Q: What is the target, and where does the binder sit?

A: It is a LysM domain-containing protein from Bacillaceae. The site is mostly helical, with nonpolar side chains among charged ones. All structures and binding outcomes here come from computation, not measurement.

Q: These are the starting sequences.

Target: MKKLSLLILISLLSFIGIQPNHTSAETKEDTQIYTVKEKDNPLKIAMQFAVSENELKKINKNRLEPGERIIIPETISNKELDLLARLVHAESNGEPFEGKVAVASVVLNRVDHHQFPNSIEKVIKEDGQFQPVDNGAIKEPAEKIDKKAVKTALALEDQGDGSLFFYNPEIAENHWQKTQTVTKKIGNHHFSK

Binder: MKTEKELSKLSRKELIKYVKDMAKEKAGSKEAEKTVEDVEDLLDEYPSLPGKIALRFLKKFHK

Structure prediction before any mutation:
């Protein structure tokens, strides 16, 4: 399941051995606070911070008006963001932005699905799942647009598509992928459940 | 209410009109103006996601 509520509890720096003279500074540094700007809206903020819009609204009890000081929920680590963005880069070079978002969403959907590992790293590094992991292409740095796509996928949380697979039918040699029911086609990729 | 796929096929002008009409019907003219402003701001930054963006705002009006 998602780790966001657990990460809030894992402000455990405050649970273990916190000294009174040290506590307030560490507690404030562990919680990210943002002051809502006049032209913000919840989705815009979620995209900016790479957090789920739903969780952002929930933790703040839907109080996200300009001038409000709001809590930014925990999200994936910078390491996980970088790794997923590198996968998006390697899998979707030359694809339209919507396609990059959809590739990121497939990984996030797998993390939430009982048939797959429950972390981004384990999903990406699962044997035989992503060629860029096996051939080293994942070592190439992500571009800003790939990171933007990952942040967008995190903010939107798959809006009902639920795709668990993607492939390029012009390149893919595995016929089982071509027999799957396509949920959407974006750029050169087919997506499926 | 239109699906994400149907919303993505609309021109920007058509999409904004649809969003405005839905918001006005369900929540009045003031909320419609705010919603349109928010949707246009996001479409300026994410022009390739018209259906996803619009749907996110429209869901609060759909029952």
């Amino acid at each position: 399941m998602k780790k966001l509520s657990l990460l809030i509890l894992i402000s455990l720096l405050s649970f273990i051995g916190i000294q009174p003279n040290h506590t307030s500074a560490e507690t404030k540094e562990d919680t990210q606070i943002y002051t809502v700007k006049e032209k913000d809206n919840p989705l815009k903020i979620a995209m900016q911070f790479a957090v789920s819009e739903n969780e952002l609204k929930k933790i703040n009890k839907n109080r996200l008006e300009p001038g409000e000081r709001i809590i930014i929920p925990e999200t994936i680590s910078n390491k996980e963001l970088d790794l997923l963005a590198r996968l998006v880069h390697a899998e979707s070079n030359g694809e339209p932005f919507e396609g990059k978002v959809a590739v990121a969403s497939v990984v996030l959907n797998r993390v939430d699905h009982h048939q797959f590992p429950n972390s981004i790293e384990k999903v990406i590094k699962e044997d035989g799942q992503f060629q860029p992991v096996d051939n080293g292409a994942i070592k190439e740095p992500a571009e800003k647009i790939d990171k933007k796509a990952v942040k967008t996928a995190l903010a939107l949380e798959d809006q009902g598509d639920g795709s668990l697979f993607f492939y390029n039918p012009e390149i893919a040699e595995n016929h089982w992928q071509k027999t799957q029911t396509v949920t959407k086609k974006i750029g050169n990729h087919h997506f499926s459940k | 209410m239109k699906t994400e796929k149907e919303l993505s096929k609309l021109s920007r002008k058509e999409l904004i009109k649809y969003v405005k009409d839905m918001a006005k019907e369900k929540a009045g003219s003031k909320e419609a103006e705010k919603t349109v402003e928010d949707v246009e701001d996001l479409l300026d930054e994410y022009p390739s996601l018209p259906g996803k963006i619009a749907l996110r705002f429209l869901k609060k009006f759909h029952k």

What holds them together?

A: The binder's Leu42, Tyr46 and Leu49 cover a largely nonpolar stretch including the target's Leu43, Met47 and Phe97. Binder residues Asp41, Glu45 and Arg56 form salt bridges with target residues Lys44, Lys148 and Glu53, respectively. All mutations are in the binder, each trial building on the best so far, the working design.

Q: Can Leu42→Asp with Phe57→Leu out-bind the starting design?

A: No, it is predicted to fall far short, with no reliable placement. In helix 3, Leu42 rests against the target's Leu43 and Lys44; in helix 4, Phe57 meets its Asn41. Burying a charge may be costly, though either mutation could be responsible.

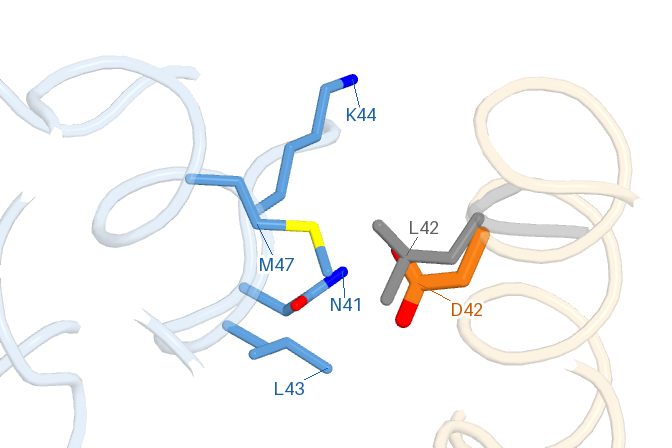
Leu42→Asp overlaid on the earlier pose near target Leu43 and Lys44, with the old side chain gray, the new orange and target residues blue. Throughout, dashed lines are the polar contacts of just the one model drawn; the text goes by what most predictions agree on, which may be fewer bonds.

Q: How does binding shift, if at all, with Leu42→His and Leu49→Met?

A: Predicted binding drops sharply, and the pose becomes uncertain. Leu49, in a loop, lies against the target's Phe97 and Glu98. Methionine keeps that position nonpolar, whereas histidine brings a polar ring to 42, but their effects cannot be separated.

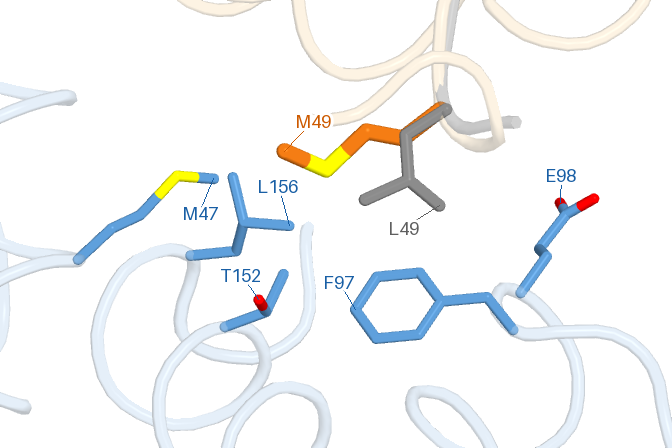
Leu49→Met overlaid on the earlier pose near target Phe97 and Glu98.

Q: How does Ser48→Val alter recognition of the target?

A: Modelled recognition worsens greatly, with no dependable pose. Ser48 only grazes the target's Phe97 and Glu98, so contacts explain little. A branched side chain may disturb this loop's shape.

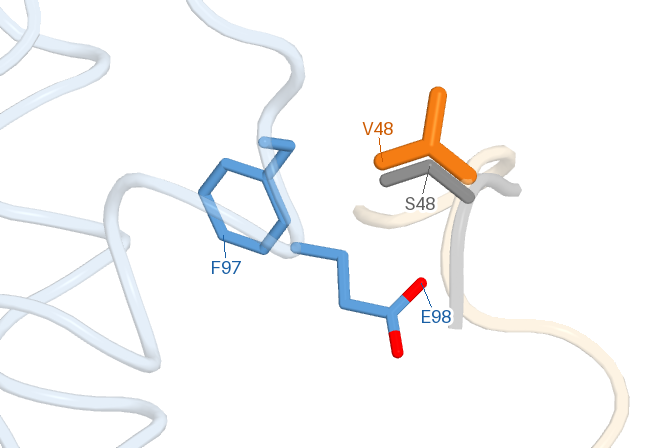
Ser48→Val near target Phe97 and Glu98.

Q: Can Leu55→Phe beat the working design?

A: No, it roughly ties in the predictions. Neither side chain holds a steady target contact from this helix 4 position. Elsewhere, binder Glu4 leaves the like-charged target Glu98, and Arg56 stops leaning on target Glu53. Leucine stays.

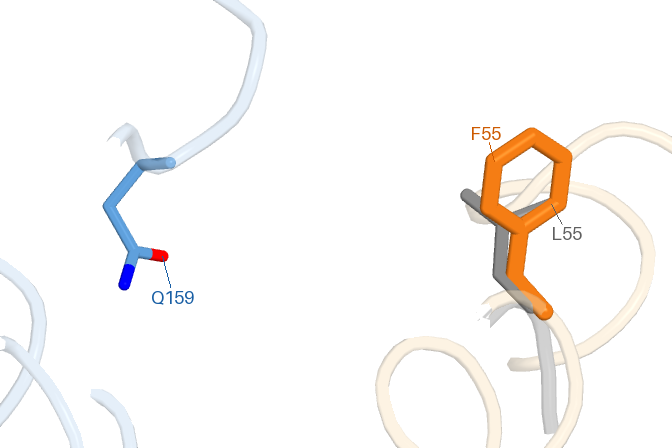
Leu55→Phe near target Gln159.

Q: Which way does binding move with Lys34→Glu and Arg56→Lys?

A: Far downward, the predictions say, leaving no trustworthy pose. Lys34, in helix 3, just brushes the target's Asp40, which glutamate might repel. Arg56, in helix 4, supplements its salt bridge with hydrogen bonds to the target's Asn54 and Leu156 backbone. Lysine keeps the charge but may not reproduce that network.

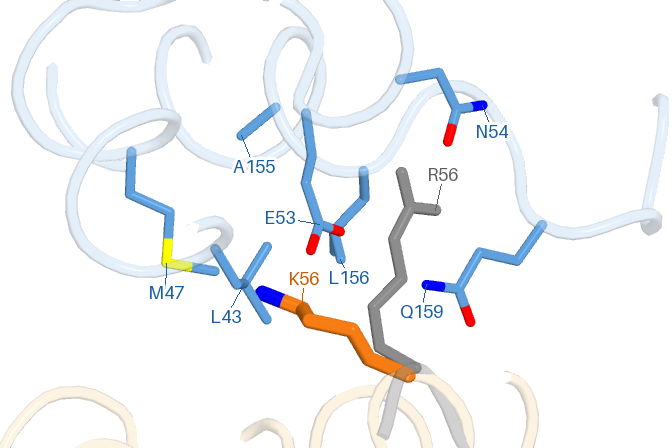
Arg56→Lys overlaid on the earlier pose near target Glu53, Asn54 and Leu156.

Q: What do Glu4→Asp and Leu42→Tyr do to recognition?

A: Computed recognition is much poorer, and the placement is unresolved. Aspartate keeps helix 1's negative charge, which sat near the target's Glu98. Tyrosine's rigid ring may fit badly against the target's Leu43 and Lys44, although it is not tried alone.

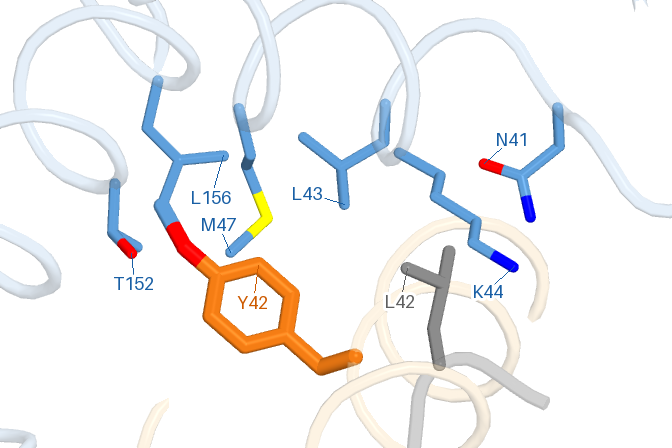
Leu42→Tyr near target Leu43, Lys44 and Met47.

Q: Can Lys34→Asn with Leu49→Asn out-bind the working design?

A: No, it is expected to trail badly, without a settled pose. The pair removes a positive charge near the target's Asp40 and puts a polar amide where leucine covered its Phe97. Losing that nonpolar contact plausibly matters more.

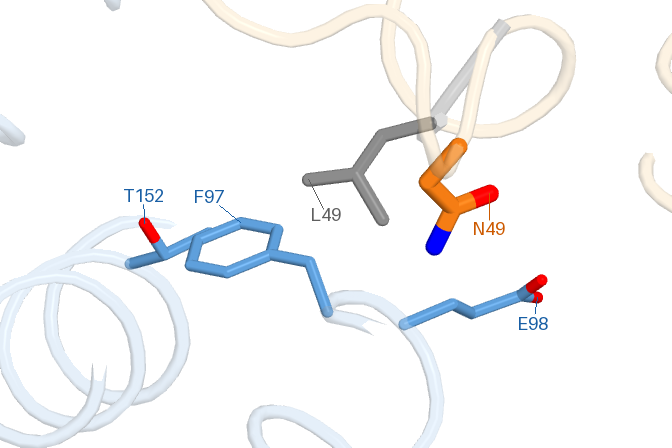
Leu49→Asn overlaid on the earlier pose near target Phe97 and Glu98.

Q: Does binding shift with Ala27→Gly and Glu37→Ala?

A: It shifts upward in the predictions, and both mutations enter the working design. Neither position, in helices 2 and 3 respectively, steadily touches the target before or after, so contacts don't explain the gain.

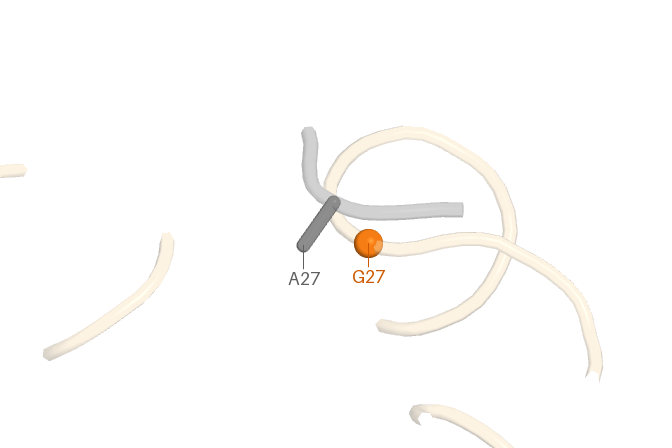
Ala27→Gly, with no target residue close enough to draw.

Q: How do Glu4→His and Glu45→Asp alter recognition?

A: Predicted recognition worsens considerably. His4 removes a like charge beside the target's Glu98 and only skims it. In helix 3, Asp45 keeps the backbone hydrogen bond to the target's Lys148 but loses the salt bridge and close packing. Glutamate's extra reach probably matters, though histidine may contribute.

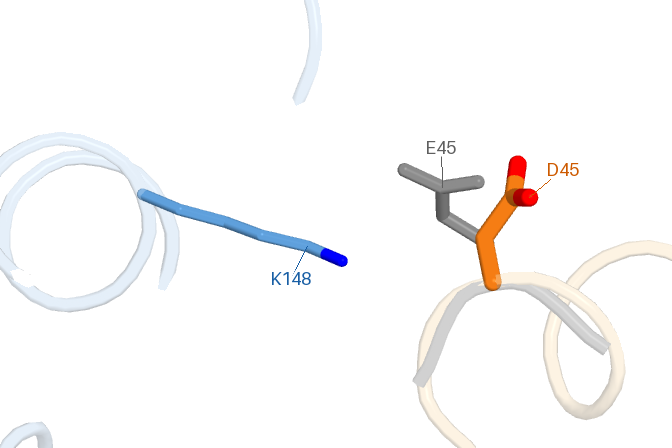
Glu45→Asp near target Lys148.

Q: Can Lys52→Asn with Phe57→Leu do better than the working design?

A: No, it is modelled as far weaker, with an uncertain placement. Lys52, in helix 4, lies against the target's Leu156, near its Lys184. Asparagine removes that like charge but shortens the side chain, while leucine removes the ring beside target Asn41. Either loss could outweigh the relief.

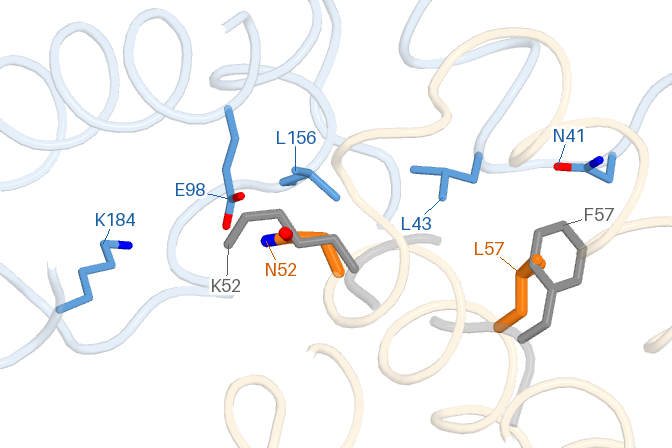
Lys52→Asn and Phe57→Leu near target Asn41, Leu43, Leu156 and Lys184.

Q: What happens to binding with Leu42→Gly and Arg56→Asn?

A: It is predicted to fall steeply, and no convincing pose emerges. Glycine leaves no side chain against the target's Leu43 and Lys44. Asparagine cannot form arginine's salt bridge and may be too short to reach target Glu53.

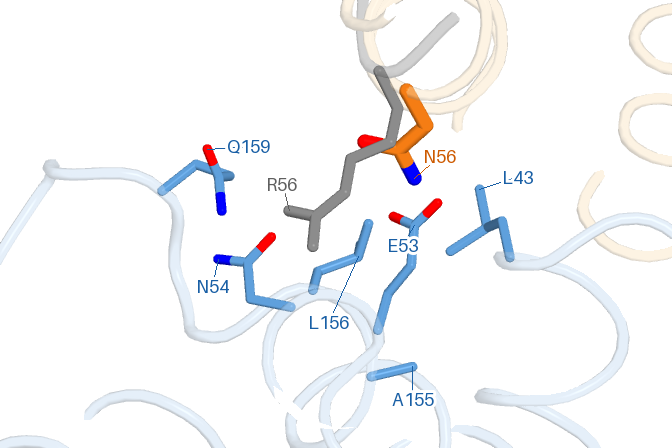
Arg56→Asn overlaid on the earlier pose near target Leu43, Glu53 and Leu156.

Q: How does Leu42→Met change recognition?

A: Modelled recognition improves, and Met42 joins the working design. It keeps the contacts with the target's Leu43 and Lys44 and adds Asn41 and Met47. A longer, flexible, nonpolar chain seems to fill this space better, consistent with the poor showing of the pairs containing aspartate, histidine, tyrosine or glycine here.

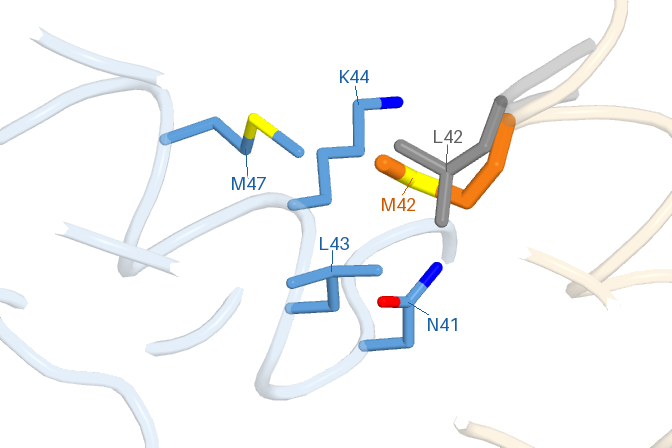
Leu42→Met among target Asn41, Leu43, Lys44 and Met47.

Q: Can Tyr46→Lys with Lys52→Leu out-bind the working design?

A: No, its predicted binding is far poorer and its pose unreliable. Tyr46, in the loop, nestles against the target's Met47, Phe97 and Lys148. Lysine would trade that ring for a positive charge beside Lys148, a plausible penalty, though the change at 52, beside target Leu156, may also hurt.

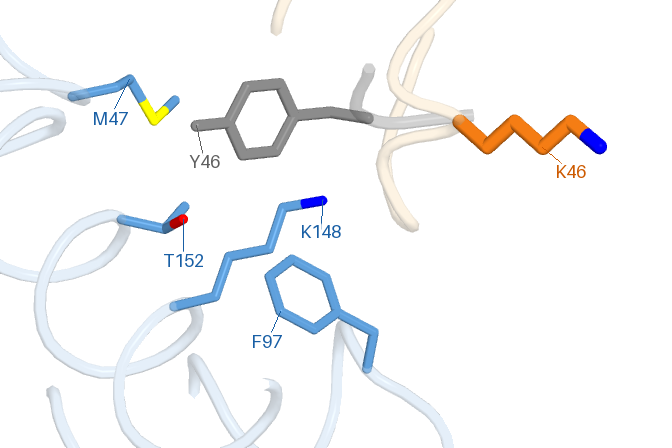
Tyr46→Lys overlaid on the earlier pose near target Met47, Phe97 and Lys148.

Q: How does binding shift with Lys24→Glu and Arg56→Gln?

A: Predicted binding rises, and both mutations are carried forward. Position 24, in helix 2, has no steady target contact either way. Gln56 gives up the salt bridge and the bonds to the target's Asn54 and Leu156 backbone. It still rests on Leu43, Glu53 and Leu156, and hydrogen-bonds to Glu53, Asp158 and Gln159. Binder Lys52 also gains contact with Gln159.

Glutamine's amide both donates and accepts hydrogen bonds, unlike lysine's amine, and reaches farther than asparagine's. That may suit this spot, but Glu24 could share the credit.

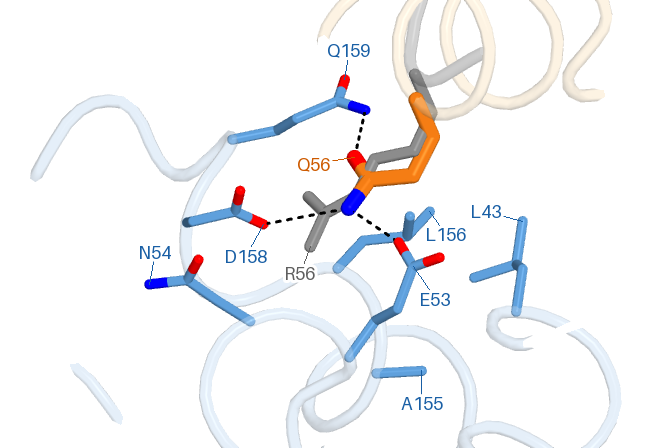
Arg56→Gln near target Glu53, Leu156, Asp158 and Gln159.

Q: How do Leu49→Met and Leu55→Ser affect recognition?

A: Computed recognition declines sharply. Met49 keeps the target's Phe97 and Glu98 and adds Thr152. However, Leu55 leans on target Gln159 in the working design, and serine loses that contact. Binder Lys52 also lets go of Gln159, and Gln56 of target Asp158. Helix 4 may have loosened, though Met49 is not cleared of blame.

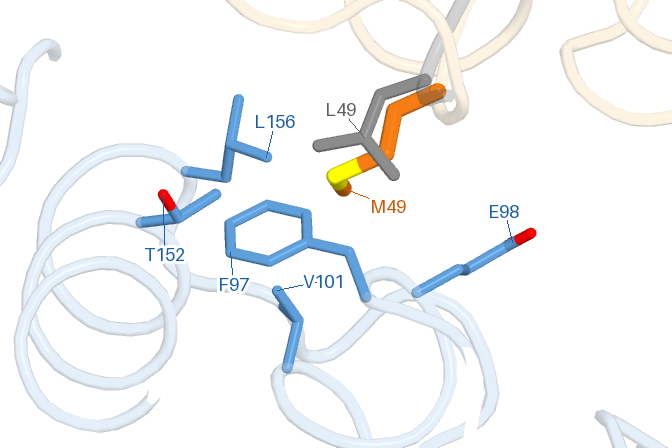
Leu49→Met near target Phe97, Glu98 and Thr152.

Q: Can Tyr46→Val beat the working design?

A: No, it is predicted to fall short. Valine still touches the target's Met47 and Phe97 but misses Lys148. Binder Lys52 and Gln56 also lose their hydrogen bonds to target Gln159 and Asp158, respectively. Nonpolar character alone seems insufficient; the ring's size may help position the binder.

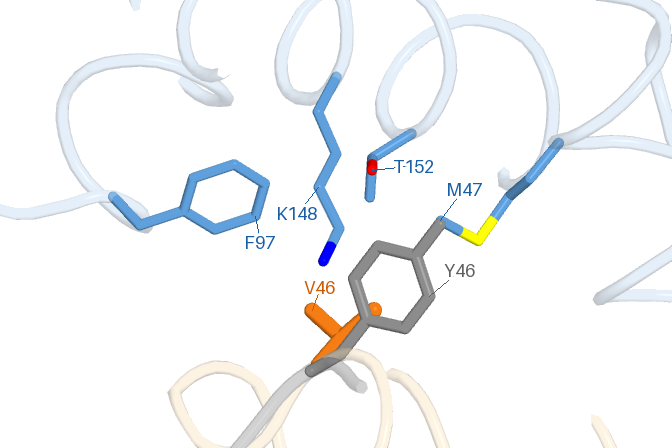
Tyr46→Val near target Met47, Phe97 and Lys148.

Q: Which way does binding shift with Gln56→Tyr?

A: Far downward, according to the predictions. Tyrosine hydrogen-bonds to the target's Glu53 and Leu43 backbone but abandons Leu156, Asp158 and Gln159. Binder Ser48 gains contact with target Phe97, while Asp38 loses target Asn41, and Lys52 loses Leu156 and its bond to Gln159. The bulky ring appears to unsettle the wider interface.

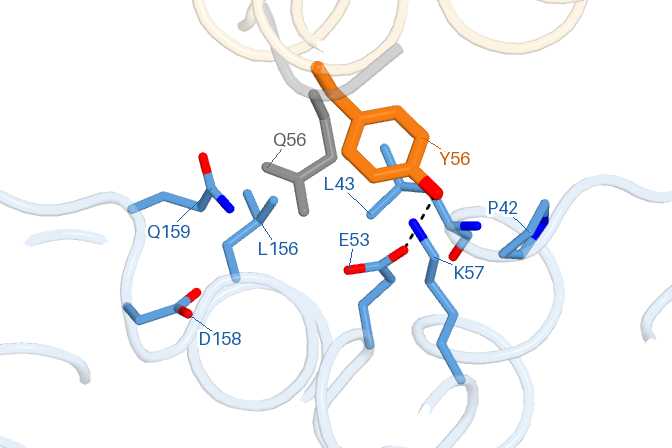
Gln56→Tyr near target Leu43, Glu53, Asp158 and Gln159.

Q: Which design is best overall?

A: The one carrying Lys24→Glu, Ala27→Gly, Glu37→Ala, Leu42→Met and Arg56→Gln. It is predicted to bind far better than the start, with a confidently modelled interface.

Final binder: MKTEKELSKLSRKELIKYVKDMAEEKGGSKEAEKTVADVEDMLDEYPSLPGKIALQFLKKFHK

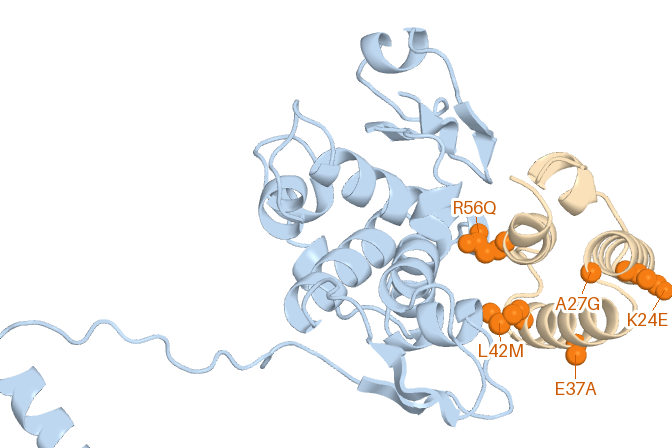
The final complex, with the target pale blue, the binder pale orange and side chains that differ from the start as orange spheres.

Q: What does this target want from a binder?

A: The predictions favor a well-fitted nonpolar center: flexible methionine at binder position 42 against the target's Leu43 and Met47, tyrosine at 46 spanning Met47, Phe97 and Lys148, and leucine at 49 on Phe97. Around it, they favor keeping Asp41 and Glu45 paired with the target's Lys44 and Lys148.

In helix 4, the favored arrangement has Gln56 hydrogen-bonding to the target's Glu53, Asp158 and Gln159. Binder Lys52 and Leu55 support it at Gln159, Phe57 covers target Asn41 and Leu43, and Lys59 pairs with target Asp158.

The predictions disfavor valine at 46 or 48 and tyrosine at 56. Less certainly, since these changes come in pairs, they argue against polar, bulky or absent side chains at 42, a charge at 46, a polar residue at 49, and shortening Glu45.